# Side-chain swaps in a minibinder against a Sneathiella nuclease

Target, a nuclease from Sneathiella: MISPMFGRYLLISLIFLLSLSESPTARAGDAAMIELEILGDPGVGFAGDCRLTTGKLPEKRYRINGTAPAKYWLPGDAARCSFAKNAGSMGRLVARLTRRGVIEVEQTSPPPFRWLTLSSTGPWGDAQGLASAARPLWQ

Starting binder: MVEKYERKLRRKYEKLARELRKHAKTPEAREKYREKHVDLKFEFADIVNKVKDPEDKEKLVELADEYVVAFDELYEEVARKNQ

All structures and binding effects here are computed rather than measured, and may be mistaken.

## F42→E

The first step swaps binder F42, in helix 2, whose ring nestles among target L52, K60, Y62 and P75. Engineered into the starting design, F42→E is predicted to loosen binding greatly. No reliable complex emerges, probably because a charged carboxylate cannot replace an aromatic ring in this largely nonpolar patch.

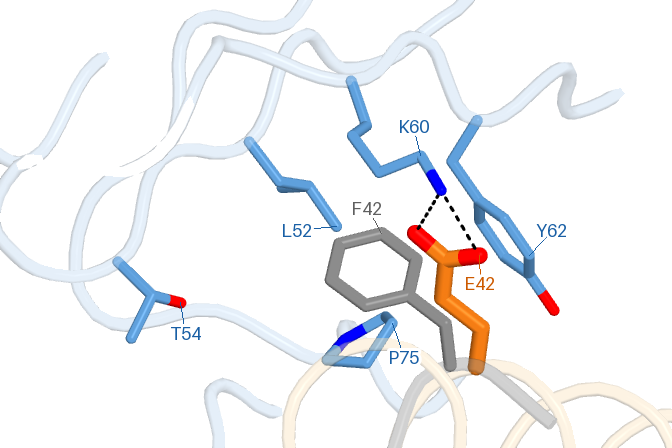
F42→E near target L52, K60, Y62 and P75, with the old side chain gray, the new one orange and target residues blue. Only one of the repeated predictions is pictured each time, with dashes for its possible hydrogen bonds; only those that persist from model to model count as bonds in the text.

## R21→L

Binder R21, in helix 1, has no consistent target contact. The predicted interaction benefits from R21→L, and the variant becomes the baseline, the best design so far. L21 makes no stable contact either, but the binder repositions: its D46 hydrogen-bonds to target Y62 and its V48 meets target W73, while its F44 leaves W73 and its V61 leaves target M33. The benefit appears indirect.

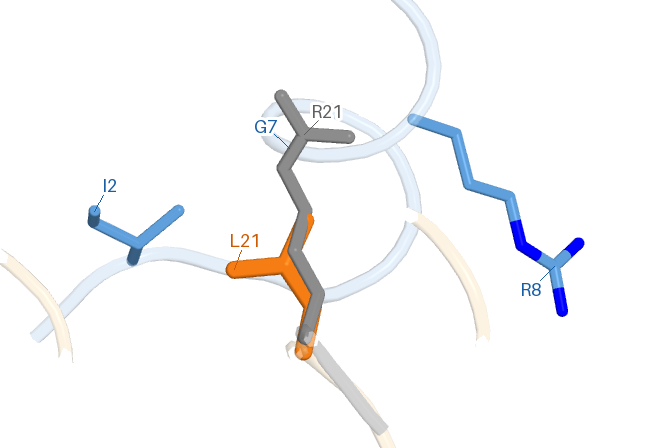
R21→L near target I2, G7 and R8, with the old binder overlaid on the new pose.

## D65→H

The binder is altered by D65→H in helix 3, where the aspartate rests against target A31. Its modelled grip is thereby loosened. The pose moves and histidine lies against target M33 instead, apparently an unfavorable exchange in this background.

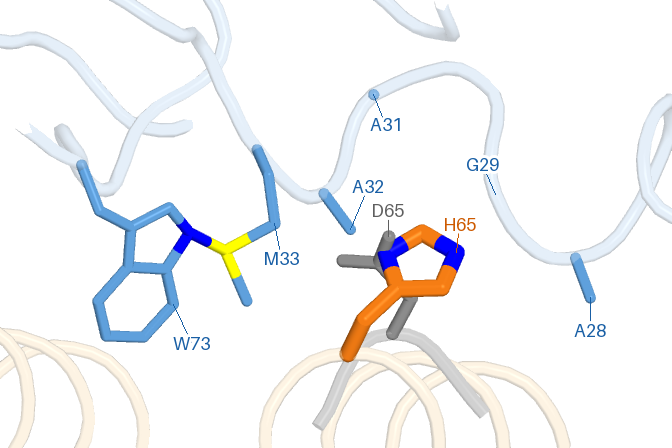
D65→H beside target A31, M33 and W73.

## D72→I

Binder D72, in helix 3, has no lasting target contact. Carrying D72→I, the binder is predicted to bind less well than the baseline. Isoleucine finds no partner, and the shifted binder loses the contact between its D65 and target A31, a possible indirect cost.

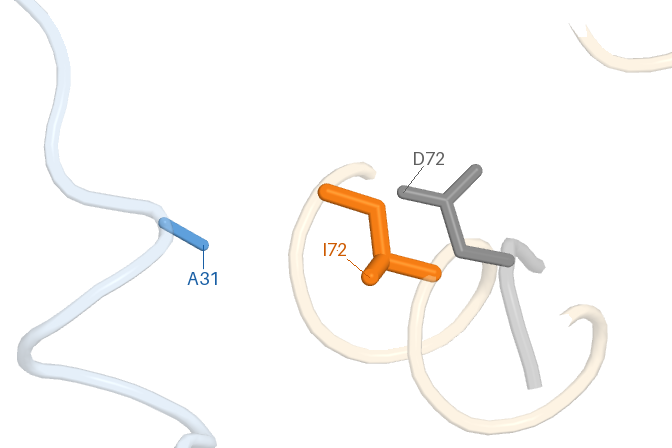
D72→I near target A31.

## E35→Q

Binder E35, in helix 2, leans on the target's loop residue L57. According to the structural model, E35→Q decreases binding. Glutamine still reaches L57, but the pose changes and binder D65 parts from target A31. The charge may help position the binder, although the contacts do not show how.

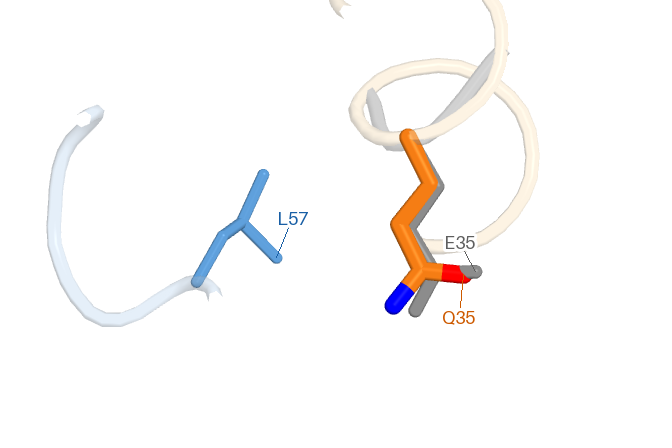
E35→Q beside target L57, with the old binder overlaid on the new pose.

## D39→Y

Binder D39, in helix 2, forms a salt bridge with target K60. Set against the baseline, the D39→Y variant is predicted to bind far more weakly. Tyrosine only grazes target L57 and P58. Binder D46 takes over K60, hydrogen bonding to target Y62 rearranges, and binder F42 leaves target L52. The original charge pair probably helps keep helix 2 seated.

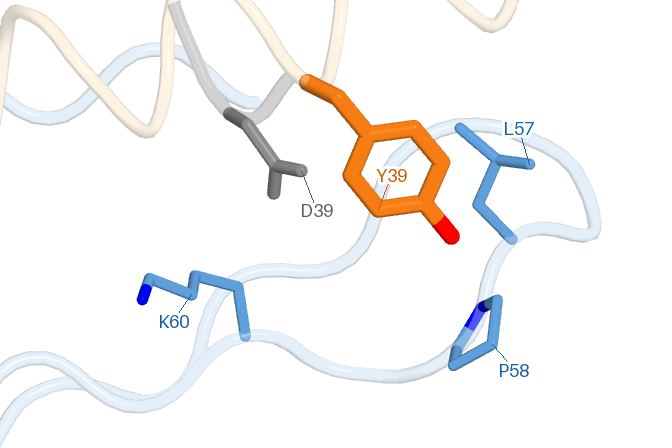
D39→Y near target L57, P58 and K60.

## E31→R, E35→P and D39→F

This step changes binder helix 2, where E31 brushes target L57, E35 rests on it and D39 pairs with target K60. Introduced together, E31→R, E35→P and D39→F sharply loosen predicted binding. The model cannot place the variant with confidence. A helix-breaking proline and removal of the salt-bridging acid are both plausible causes, but the swaps cannot be separated.

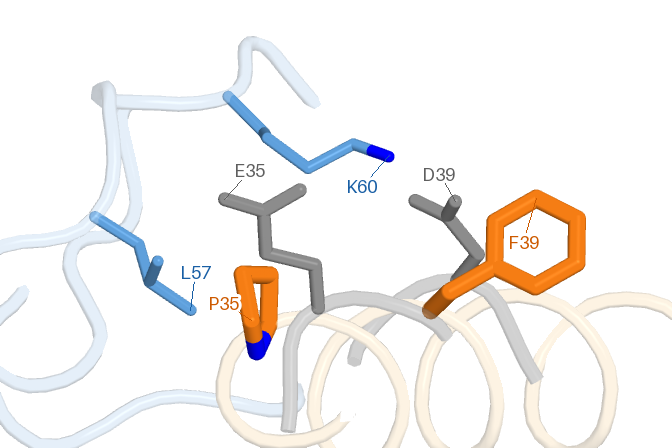
E35→P and D39→F near target L57 and K60, with the variant overlaid on the earlier pose.

## R34→M, D65→H and E77→T

Binder R34, in helix 2, skims target L57; in helix 3, D65 meets target A31 and E77 has no regular partner. The computed interaction is essentially unaffected by R34→M, D65→H and E77→T together. M34 brushes target T54 and L57, H65 meets target M33, and T77 stays free. Binder E31 settles against L57, while binder V61 leaves target W73. Since D65→H alone is unfavorable, its companions may compensate.

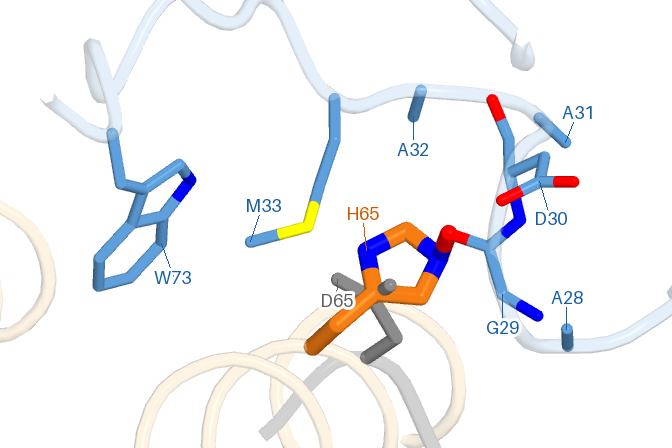
D65→H, in the combined variant, beside target A31, M33 and W73.

## E66→Y

The binder is altered by E66→Y in helix 3, where glutamate lightly touches target T25. Its predicted grip stays about as it was. Tyrosine hydrogen-bonds to the backbone of target S19 and L20 and lies against both and P24, while binder A17 and L74 reach target F16. These additions bring no evident advantage, perhaps because this stretch of the target is flexible.

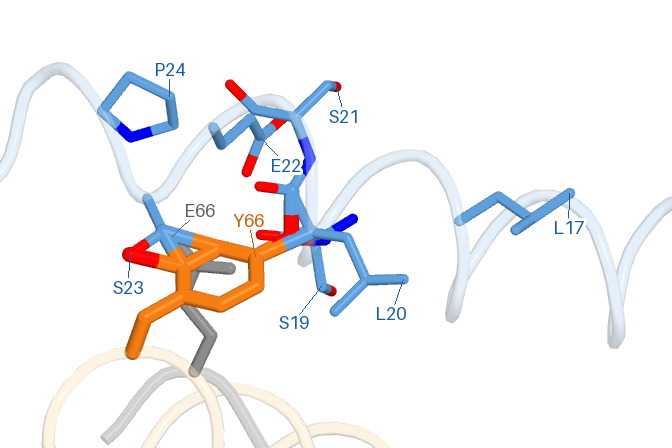
E66→Y beside target S19, L20 and P24.

## E66→A

This step shortens the same binder glutamate, at the edge of target T25. Carrying E66→A, the binder is about unchanged in predicted binding. Alanine grazes target L20, and binder V38 slips off target L57. Tolerance of both large and small residues suggests that position 66 contributes little.

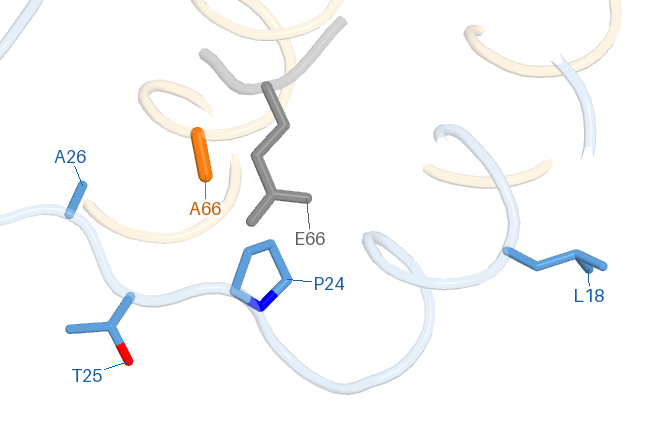
E66→A near target L18, P24 and T25.

## D46→F

Binder D46, in helix 2, hydrogen-bonds to target Y62. According to the model, D46→F leaves binding largely unaffected, so the baseline stands. Phenylalanine only brushes Y62, and binder V48 loses target W73. The hydrogen bond seems dispensable, perhaps because water can satisfy the same groups.

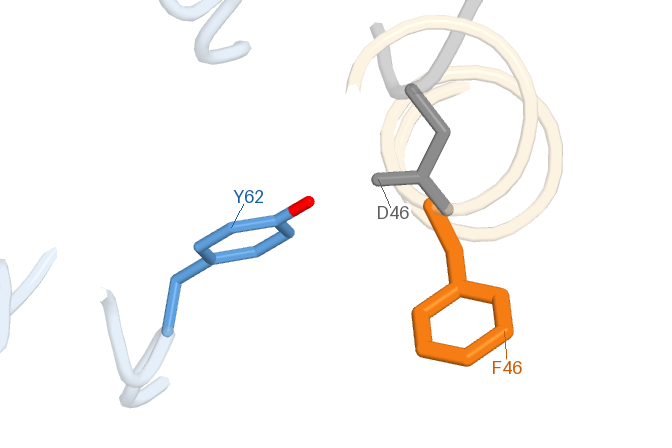
D46→F beside target Y62.

## A45→G

Binder A45, in helix 2, fits against target Y62 and P75 and makes a backbone hydrogen bond to Y62. Compared with the baseline, the A45→G variant is expected to bind much more weakly. No dependable pose is found. Glycine retains the backbone groups, so the likely costs are the missing methyl group and a less stable helix.

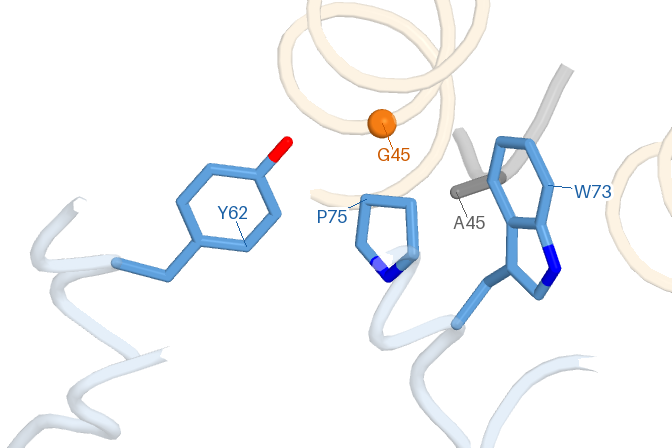
A45→G beside target Y62, W73 and P75.

## K41→G, D65→H and E66→K

Binder K41, in helix 2, lies against target P75, while D65 meets target A31 and E66 skims target T25. Engineered into the baseline, K41→G, D65→H and E66→K tighten predicted binding, and all are carried forward as the new baseline.

G41 grazes target W73 and P75, H65 meets target M33, and K66 has no steady partner. Binder F44 regains W73, while binder V38 and D46 lose target L57 and the Y62 hydrogen bond, respectively. Removing the lysine at 41 may let helix 2 settle differently, but no swap can be credited individually.

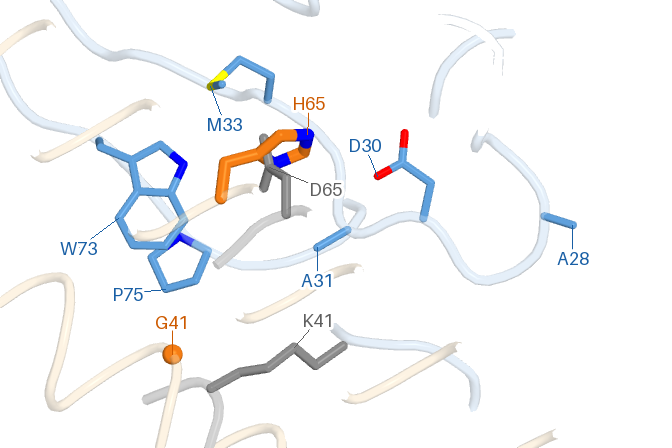
D65→H and K41→G near target A31, M33, W73 and P75.

## E77→Q

In this baseline, binder E77 in helix 3 rests against target L11. The predicted interaction is effectively unaffected by E77→Q. Glutamine lets go of L11, while binder H65 gains target A32, suggesting that the L11 contact is minor or readily offset.

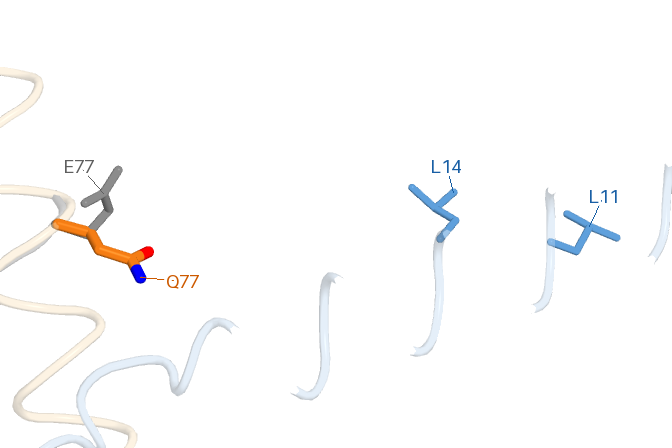
E77→Q near target L11 and L14.

## V38→L, V68→I and E77→I

The binder is altered by V38→L in helix 2 and V68→I and E77→I in helix 3, replacing residues that touch target T54, W73 and L11, respectively. Its modelled grip is greatly loosened. L38 reaches both T54 and target L57, but neither isoleucine holds a contact. Because losing L11 is tolerated with E77→Q, suspicion falls on the lost W73 contact or crowding at 38, though neither is isolated.

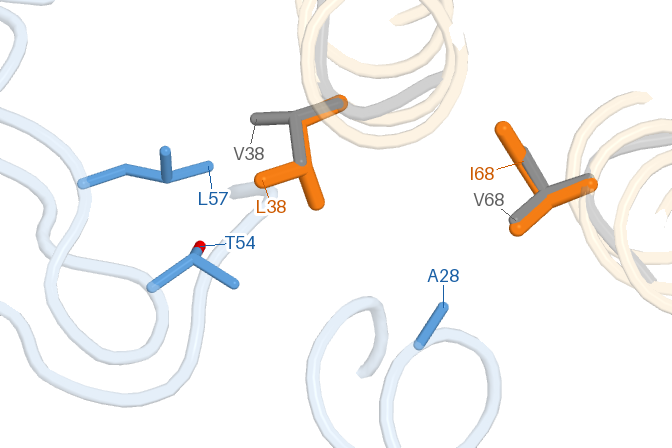
V38→L and V68→I near target A28, T54 and L57, with the old binder overlaid on the new pose.

## Y13→D, N49→R and K81→Y

Binder Y13, in helix 1, has no persistent target contact, and K81, in helix 3, brushes target L11. Binder N49, in helix 2, hydrogen-bonds to target Y62 and the W73 backbone and touches Y72. Carrying Y13→D, N49→R and K81→Y, the binder is severely impaired in predicted binding, and no trustworthy complex is obtained. Arginine may be too long for asparagine's hydrogen bonds, or D13 may destabilize the fold; the combination leaves this open.

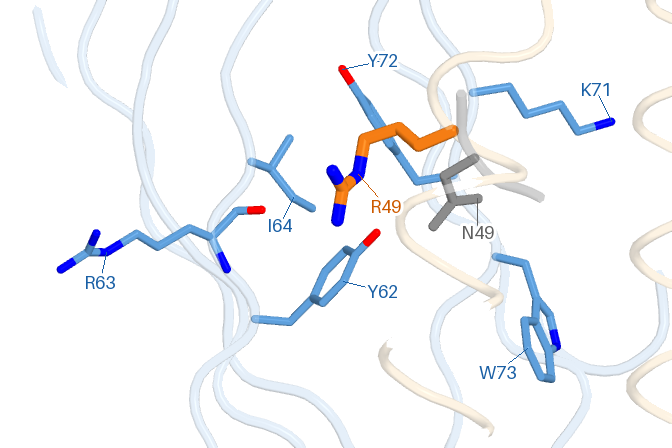
N49→R near target Y62, Y72 and W73, with the variant overlaid on the earlier pose.

## The resulting design

The best design carries R21→L, K41→G, D65→H and E66→K. It has a confidently modelled interface and is predicted to bind far better than the start.

Final binder: MVEKYERKLRRKYEKLARELLKHAKTPEAREKYREKHVDLGFEFADIVNKVKDPEDKEKLVELAHKYVVAFDELYEEVARKNQ

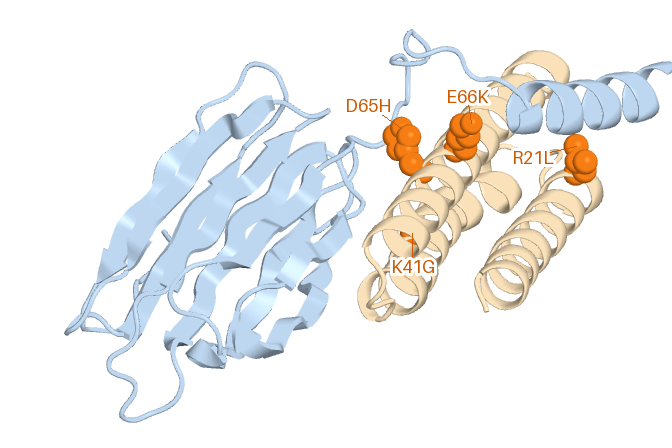
The whole final complex, with the target pale blue, the binder pale orange and side chains that differ from the start as orange spheres.

## What this target wants from a binder

The predictions favor a binder whose helix 2 lies across the target's strand residues L52, K60, Y62 and W73 and the loop residue P75. The clearest preferences are an aromatic ring at binder 42, a small methyl side chain at 45 and an acid at 39 facing target K60. Glutamate is preferred over glutamine at binder 35.

With less direct evidence, the models support keeping binder N49 and the K57 hydrogen bond to target K71's backbone, along with binder V38 against target T54 and the nonpolar F44, V48, V61, A64 and V68 around target W73. Binder positions 46, 66 and 77 are more tolerant. Leucine at 21 appears to help indirectly, while histidine at 65 is favored only alongside G41 and K66.

The predictions argue against charge at binder 42, glycine at 45, an aromatic residue at 39 and isoleucine at 72, and against trusting added peripheral contacts to strengthen binding.